# Side-chain changes in a nanobody directed at ribosomal protein uS5

The target is small ribosomal subunit protein uS5 from Nitrososphaerota.

Target sequence: MPDLKSEVVDVGIIQKMTANGQSTRFKAMVAVGDKNGWLGIGKGKSKQMRIAIEKATNQAFLNVNPIKLGCGSWECRCDEKHSVPFKVNGKGGSVRIEIIPAPRGLGLVAGGKIKRLLELAGLKDAWTTAKGSTNTMNSTSQAVLDCLKHTFSQG

Starting nanobody, numbered sequentially along the chain: QVQLQESGGGSVQAGGSLRLSCVASGSISYILLMDWYRQAPGKQRELVAGIDSAGDITYGDFVKGRFTISRDNAKNTVYLQMDSLKPEDTAVYYCAALILTRYDYIPRYWGHGTQVTVSS

Here is the predicted structure of the unmutated complex.
């Protein structure tokens, strides 16, 4: 069985004024991955922070997707599964992300939020570019997942 | 940038008490959740207690009323009062938190842990 690890990758507070005063709810986003080609992302909301995390975690495990890892770098040409097999593009809302194969040892050239998701998925080496409001985690995570799903497409 | 520091661990005889403290420091905008976990050698890390910013408290099933979590929001500190300690409570106790900052991308933070040893 793959050793799927979960991590909280985003949190927030939702506050509304009601007839009975202020209502507070918590939101969480959880990513699960095995660092070997599986990634899932889930969201949850609750009046209790721990329950929001539990809901997000359960959704993430239900949404685990396979990702095709490989070596698409012209400089490396190895048989190791350390990068993407070819350049992939993805979108989420206004966010557009491109993931480009890289040689062994380069590491992930990505913003922190994108980098963490790619690490959980098992990518070790890649260049990335991003456009749009990448500080919005919902759109960013959708764009990353879209990229990774395209690893099973012809490049 | 954000650090969690545990204190209050040590050795005690069965039936005794200890009070653990965890102080969060650094560039903190908002603390959403503060937890205590423990891990004994060869065992998985398990939740002992947690308290969120709304004041909701969760205890692990094994606690059975023996431990009490509390907080001091002015000092960004959470406490764990441990009473009626048993040898099976021997473990490293870790503070963990979900903290909003302006600069960090991952909101989860862990302390380095404090040893609790309960002898019969």
């Amino acid at each position: 069985m793959p050793d799927l690890k979960s991590e909280v990758v985003d949190v927030g507070i939702i506050q509304k004024m009601t007839a009975n005063g202020q209502s507070t709810r918590f939101k969480a986003m959880v990513a699960v991955g095995d660092k070997n080609g599986w990634l899932g992302i889930g969201k949850g909301k609750s009046k209790q922070m721990r329950i929001a995390i539990e809901k997000a975690t359960n959704q993430a495990f239900l949404n685990v997707n396979p990702i095709k890892l490989g070596c698409g770098s012209w400089e490396c040409r190895c048989d190791e599964k350390h990068s993407v097999p070819f350049k992939v593009n993805g979108k989420g809302g206004s966010v557009r992300i491109e993931i480009i194969p890289a040689p062994r040892g380069l590491g992930l050239v990505a913003g922190g939020k994108i980098k963490r998701l790619l690490e959980l998925a098992g990518l070790k080496d890649a260049w990335t570019t991003a456009k749009g409001s990448t500080n919005t985690m919902n759109s960013t995570s959708q764009a990353v997942l879209d990229c990774l799903k395209h690893t099973f497409s012809q490049g | 940038q954000v650090q969690l520091q545990e204190s209050g661990g040590g050795s005690v005889q069965a039936g005794g008490s200890l009070r653990l403290s965890c102080v969060a420091s650094g560039s903190i905008s908002y603390i959403l959740l503060m937890d205590w976990y423990r891990q004994a050698p060869g065992k998985q890390r398990e939740l002992v207690a947690g308290i969120d910013s709304a004041g909701d408290i969760t205890y692990g099933d094994f606690v059975k009323g023996r431990f009490t979590i509390s907080r001091d929001n002015a000092k960004n500190t959470v406490y764990l009062q441990m009473d009626s300690l048993k040898p099976e409570d021997t473990a490293v106790y870790y503070c963990a938190a979900l903290i909003l900052t302006r600069y960090d991308y991952i909101p989860r933070y862990w302390g380095h842990g404090t040893q609790v040893t309960v002898s019969s």

All structures and outcomes here are computed predictions, not laboratory measurements.

## The CDR loops around target Phe26, Arg50 and Val11

The first mutant carries S53D in CDR2, where the binder's Ser53 only grazes target Phe26. The change is predicted to be strongly deleterious relative to the starting design. The mutant cannot be placed reliably on the target. One possible reason is that a carboxylate is poorly accommodated between an aromatic ring and the binder's already acidic Asp52.

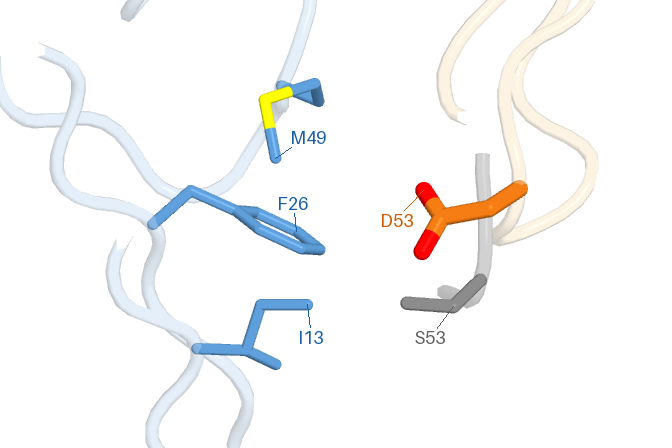
The S53D site with target Ile13, Phe26 and Met49, showing the old side chain in gray, the new one in orange and target residues in blue. In every panel, a dashed line is a polar contact in that particular model; a bond that most other predictions lack is treated as absent in the text.

D35T replaces the CDR1 aspartate that forms a salt bridge with target Arg50. This mutant falls far below the starting design in silico and has no dependable binding geometry. Threonine is polar but uncharged, so loss of the ion pair is the likely cause.

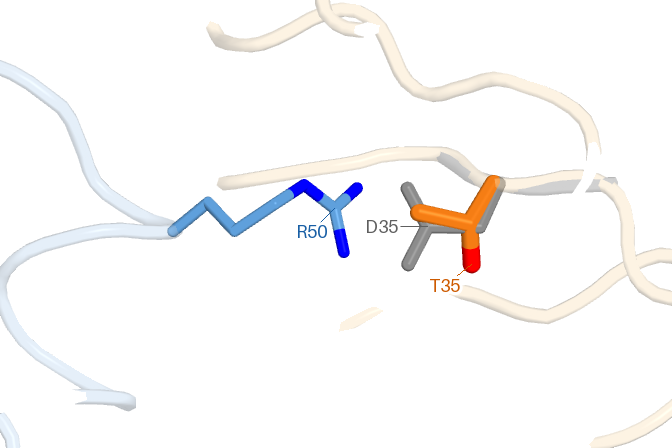
D35T superimposed on the earlier design's pose, beside target Arg50.

In CDR3, L100R puts arginine in place of a leucine that rests against target Val11. The change is predicted to be beneficial, and the mutant becomes the incumbent, the design on which further changes are made. Binder Arg100 lies near the like-charged target Lys113. Elsewhere, binder Tyr30 leaves target Ile13, binder Asp56 loosens from target Gln48, and binder Asp52 loses its hydrogen bond to the backbone of target Met49. These contacts do not explain the gain.

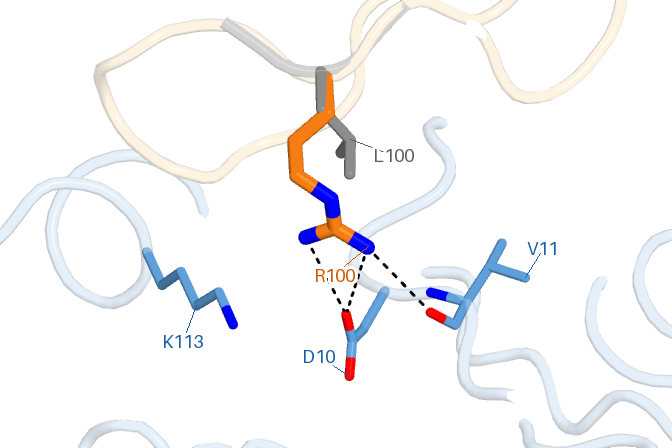
L100R with target Asp10, Val11 and Lys113, with the old binder superimposed on the new pose.

## CDR1 and CDR2 along target Lys47 to Arg50

L33V shortens a CDR1 leucine that lies against target Arg50. It is expected to reduce affinity sharply, and no trustworthy complex emerges. Valine is still hydrophobic but branches closer to the backbone, so it may lack the reach to support the arginine side chain.

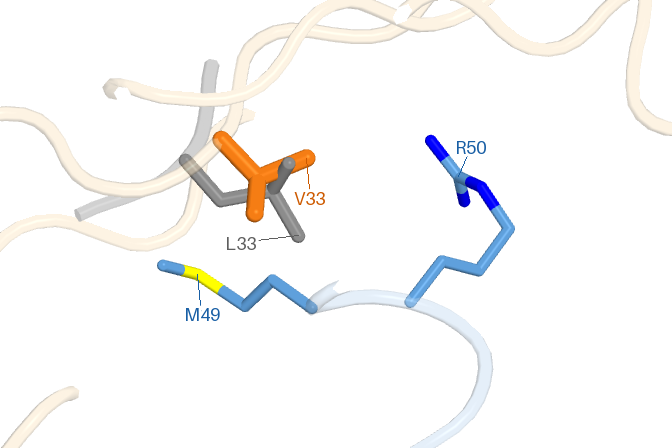
L33V alongside target Met49 and Arg50.

D52N converts a CDR2 aspartate in contact with target Met49 to its amide. The mutant underperforms the incumbent by a wide margin in silico, and its placement is uncertain. Because the two side chains are almost the same size, the result suggests that the charge or hydrogen-bond acceptors of the carboxylate matter here.

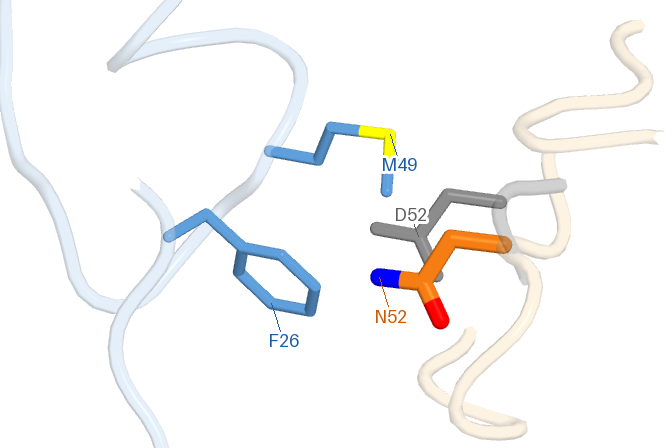
D52N next to target Phe26 and Met49.

D35Y introduces an aromatic ring where binder Asp35 pairs with target Arg50. It is predicted to be highly deleterious, leaving no reliable bound arrangement. Tyrosine can stack with arginine, but here it probably cannot compensate for the missing charge, and its bulk may crowd the site.

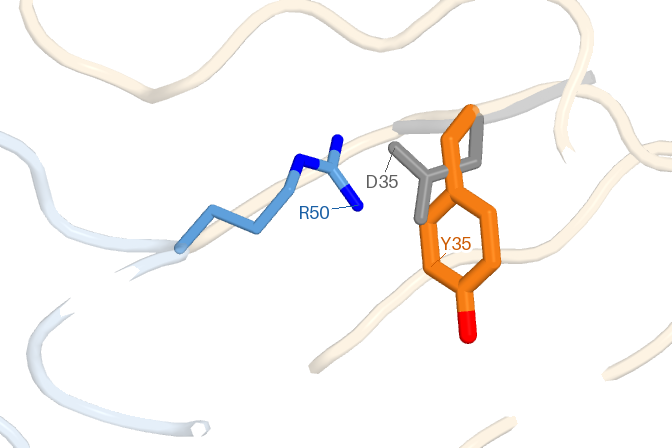
D35Y and target Arg50, with the mutant overlaid on the earlier design's pose.

D35S exchanges the same salt-bridging aspartate for a small hydroxyl side chain. Affinity is expected to drop steeply, and the complex is again poorly defined. Serine is unlikely to crowd anything, which points to the lost negative charge as the defect it shares with threonine and tyrosine.

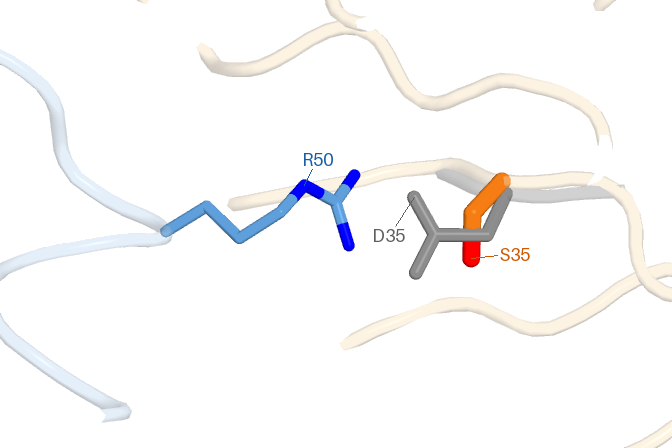
D35S placed on the earlier design's pose, near target Arg50.

D52T substitutes threonine for the binder aspartate that touches target Met49. In silico, the mutant greatly underperforms the incumbent, with no credible orientation on the target. Like asparagine, threonine can form hydrogen bonds but has no charge, so polarity alone appears insufficient at this position.

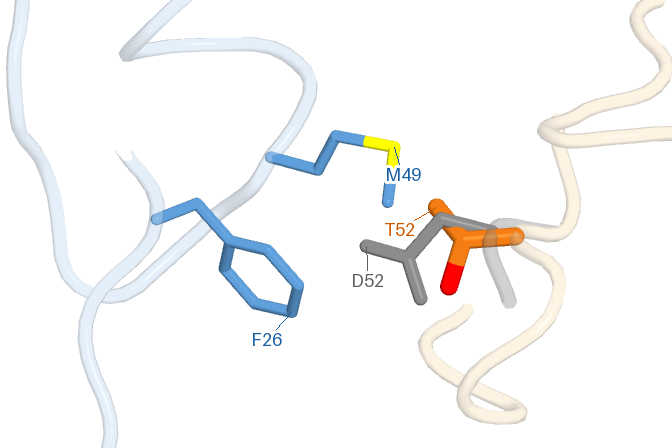
D52T in the vicinity of target Phe26 and Met49.

D56N neutralizes another CDR2 aspartate, one in only marginal contact with target Lys47 and Gln48. The change is expected to enhance affinity and joins L100R in the incumbent. Binder Asn56 hydrogen-bonds to the backbone of target Lys47 and settles against Gln48. Binder Tyr30 and Leu32 also regain contact with target Ile13, as does binder Asp52 with target Phe26. Unlike a carboxylate, an amide can donate a hydrogen bond, which may help seat the loop against the target backbone.

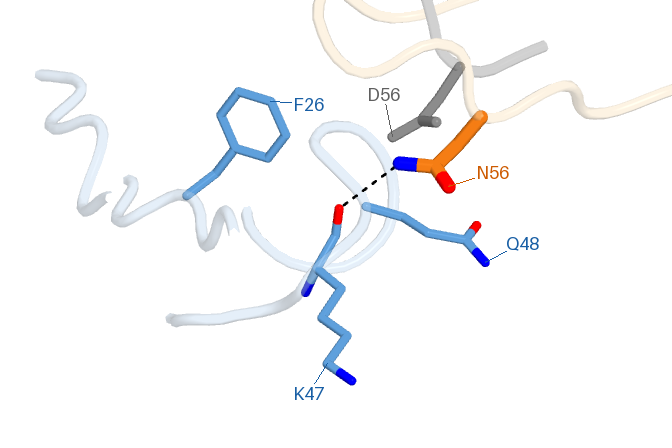
D56N among target Phe26, Lys47 and Gln48.

## The target strand surface around Val11

L32R places a charged side chain in CDR1, where leucine contacts target Val11, Ile13 and Met49. The change is predicted to be deleterious. Binder Arg32 keeps those partners and adds target Phe26, while binder Arg100 gains a salt bridge with target Asp10. However, binder Tyr30 separates from target Ile13, and binder Ile106 from target Asp10. These losses, along with the cost of holding a charge against a nonpolar patch, plausibly outweigh the added contacts.

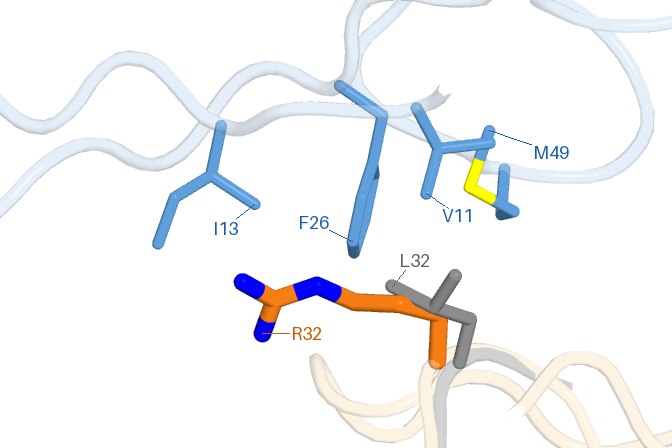
L32R facing target Val11, Ile13, Phe26 and Met49.

I106V trims one carbon from a CDR3 isoleucine that touches target Asp10 and Val11. The effect is predicted to be neutral, and the incumbent keeps isoleucine. Valine retains only the Val11 contact, suggesting that the contact with Asp10 contributes little in this design.

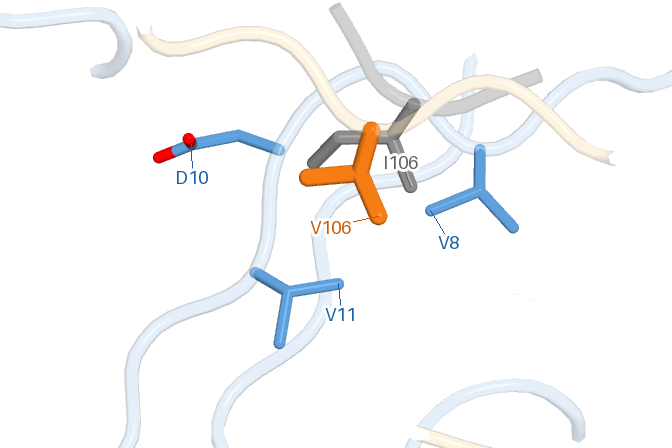
I106V with target Val8, Asp10 and Val11.

## CDR2 beside target Met49 and Arg50

D52T is now made in the incumbent carrying D56N, where binder Asp52 contacts target Phe26 and Met49 and hydrogen-bonds to the Met49 backbone. It is again expected to reduce affinity severely, and no well-defined complex results. Threonine probably cannot reproduce the carboxylate's interaction with the backbone, and the binder's Asn56 does not appear to compensate.

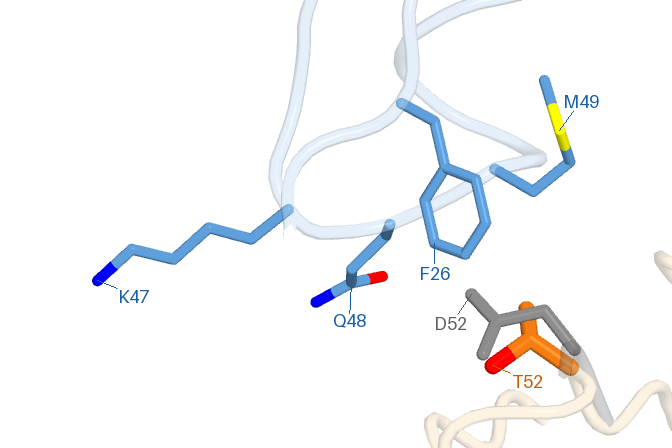
D52T overlaid on the earlier design's pose, with target Phe26, Lys47, Gln48 and Met49.

G50F adds a large ring at a CDR2 glycine that just brushes target Arg50. The mutant underperforms heavily in silico and cannot be positioned with confidence. The glycine may leave room that the target arginine needs to reach binder Asp35, and phenylalanine would fill that space.

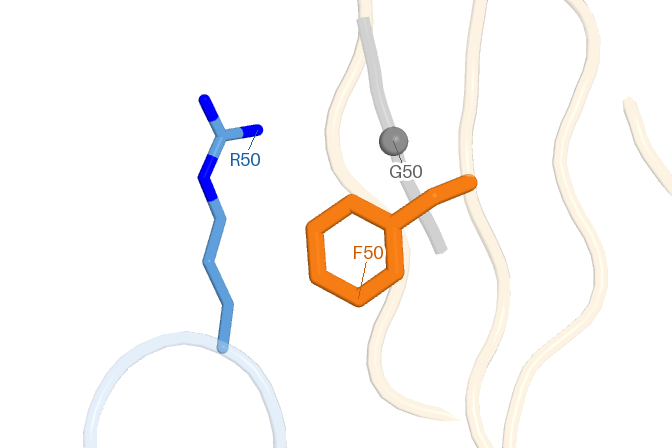
The binder's G50F change beside the target's Arg50.

## Contacts with target Arg116, Arg50 and Val8

Y105V removes a CDR3 aromatic ring that leans on target Arg116. The change is predicted to be neutral and is not carried forward. Valine makes no persistent contact with the target, so the tyrosine seems to add little in this arrangement of the loop.

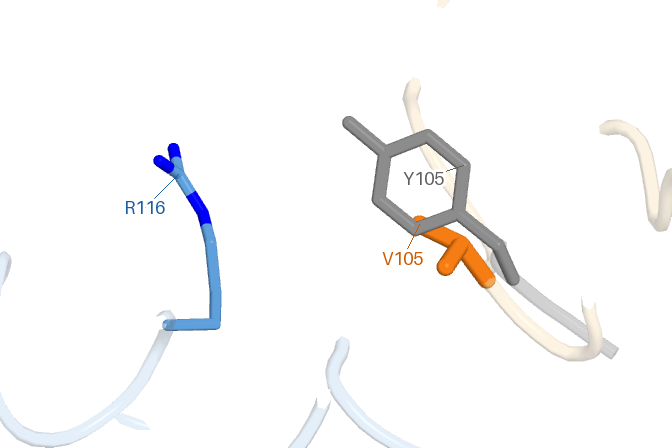
Y105V near target Arg116.

D35I puts a hydrophobic residue in place of the binder's salt-bridge partner for target Arg50. A large reduction in affinity is expected, and the binding geometry is unresolved. Small polar, aromatic and aliphatic replacements all behave alike, which supports a requirement for negative charge at this position.

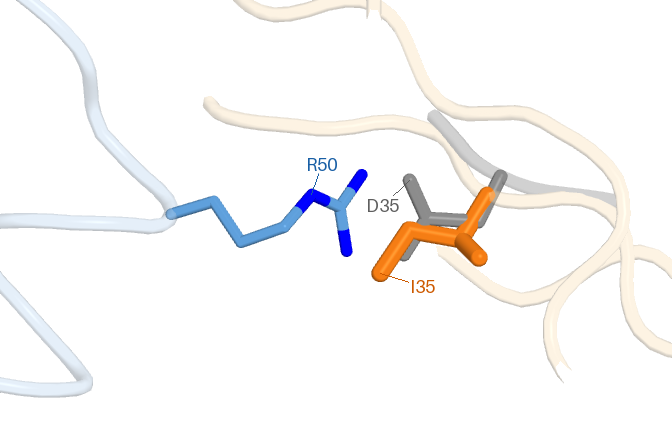
D35I mapped onto the earlier design's pose, with target Arg50.

T58Y enlarges a CDR2 threonine that both lies against target Arg50 and hydrogen-bonds to it. The mutant underperforms the incumbent in silico. Tyrosine still touches the arginine but loses the hydrogen bond, probably because the ring carries its hydroxyl too far from the original position.

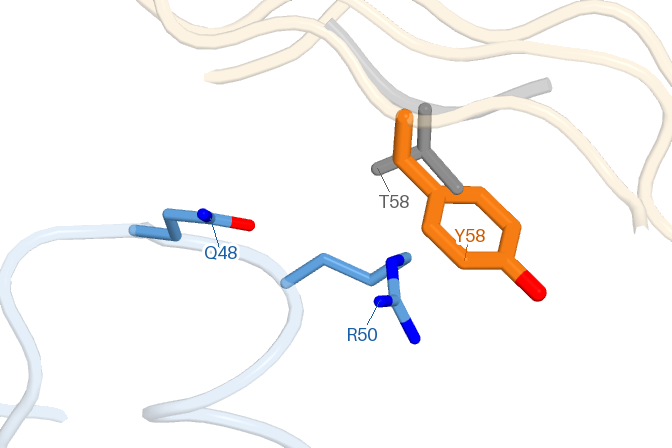
T58Y next to target Gln48 and Arg50.

P107F replaces a CDR3 proline that has no consistent target contact in the incumbent. The change is predicted to be strongly beneficial and is retained alongside L100R and D56N. Binder Phe107 lies against target Arg116, and the backbone of binder Ile106 gains a hydrogen bond to the same arginine. Binder Tyr105 now contacts target Gly112 and Lys113. The aromatic face likely suits the arginine, while removing proline may also let the loop fit more closely to the target helix.

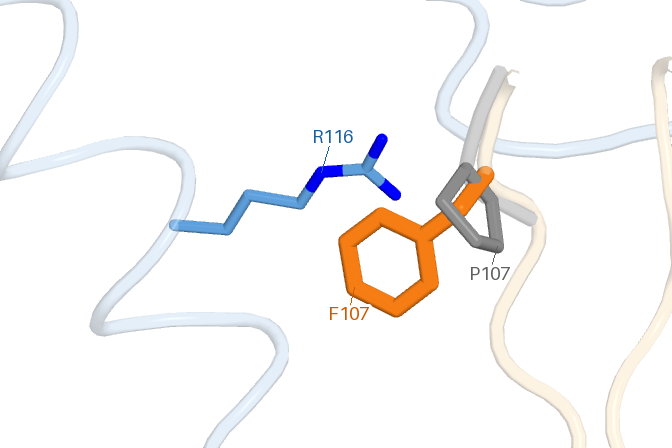
P107F alongside target Arg116.

L98Y introduces a larger, aromatic side chain at a CDR3 leucine that contacts target Val8. The result is predicted to be neutral, so leucine stays. Tyrosine keeps the Val8 contact and also reaches target Ile53. The site apparently has room for a ring, but the extra contact brings no clear advantage.

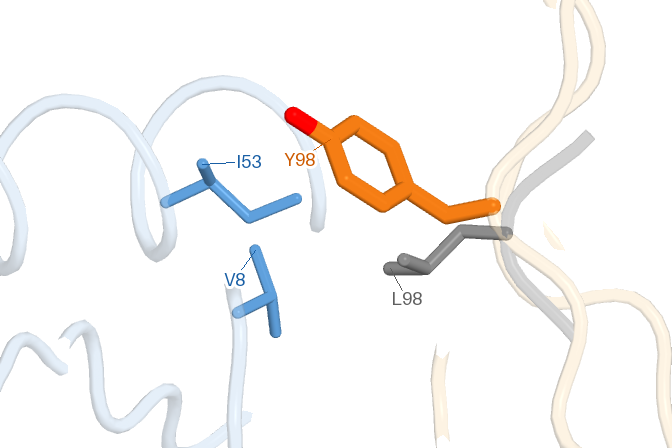
L98Y with target Val8 and Ile53.

## The resulting interface

The best design combines D56N, L100R and P107F. It far outperforms the starting nanobody in silico, and its interface is predicted with confidence.

Final sequence: QVQLQESGGGSVQAGGSLRLSCVASGSISYILLMDWYRQAPGKQRELVAGIDSAGNITYGDFVKGRFTISRDNAKNTVYLQMDSLKPEDTAVYYCAALIRTRYDYIFRYWGHGTQVTVSS

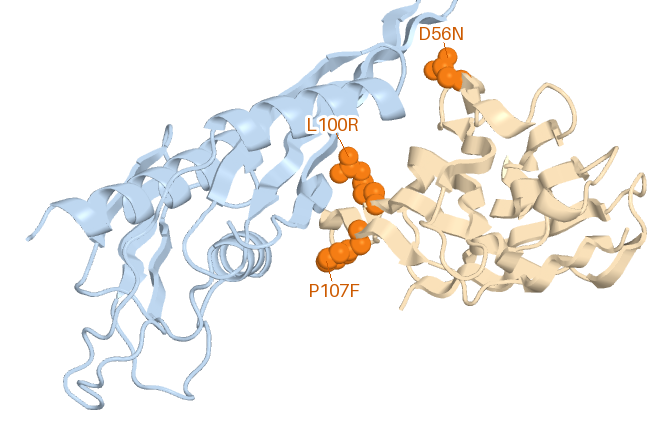
The whole final complex, with the target in pale blue, the binder in pale orange and side chains that differ from the start as orange spheres.

The predictions favor a binder that surrounds target Arg50 with a closely fitted set of residues. On the binder, Asp35 supplies the countercharge, Leu33 and framework Leu47 provide nonpolar contact, Gly50 appears to leave space, and the small, polar Thr58 is preferred to tyrosine. Nearby, they favor aspartate at binder position 52, against the backbone of target Met49, but asparagine at position 56, against the backbone of target Lys47. The same acid-to-amide change thus has opposite predicted effects within one loop.

Over target Val11 and Ile13, the predictions prefer hydrophobic leucine to arginine at binder position 32. In CDR3, they favor aromatic Phe107 against target Arg116. They also favor binder Arg100, which hydrogen-bonds to the backbone of target Val11 in the final complex, although its original benefit is unexplained. Binder positions 98, 105 and 106 each tolerate the one replacement tried, but the latter two are tested only before P107F alters their contacts.

The binder changes that the predictions disfavor most are removing the carboxylate at position 35 or 52, shortening Leu33, adding bulk at Gly50 and introducing an acid at position 53.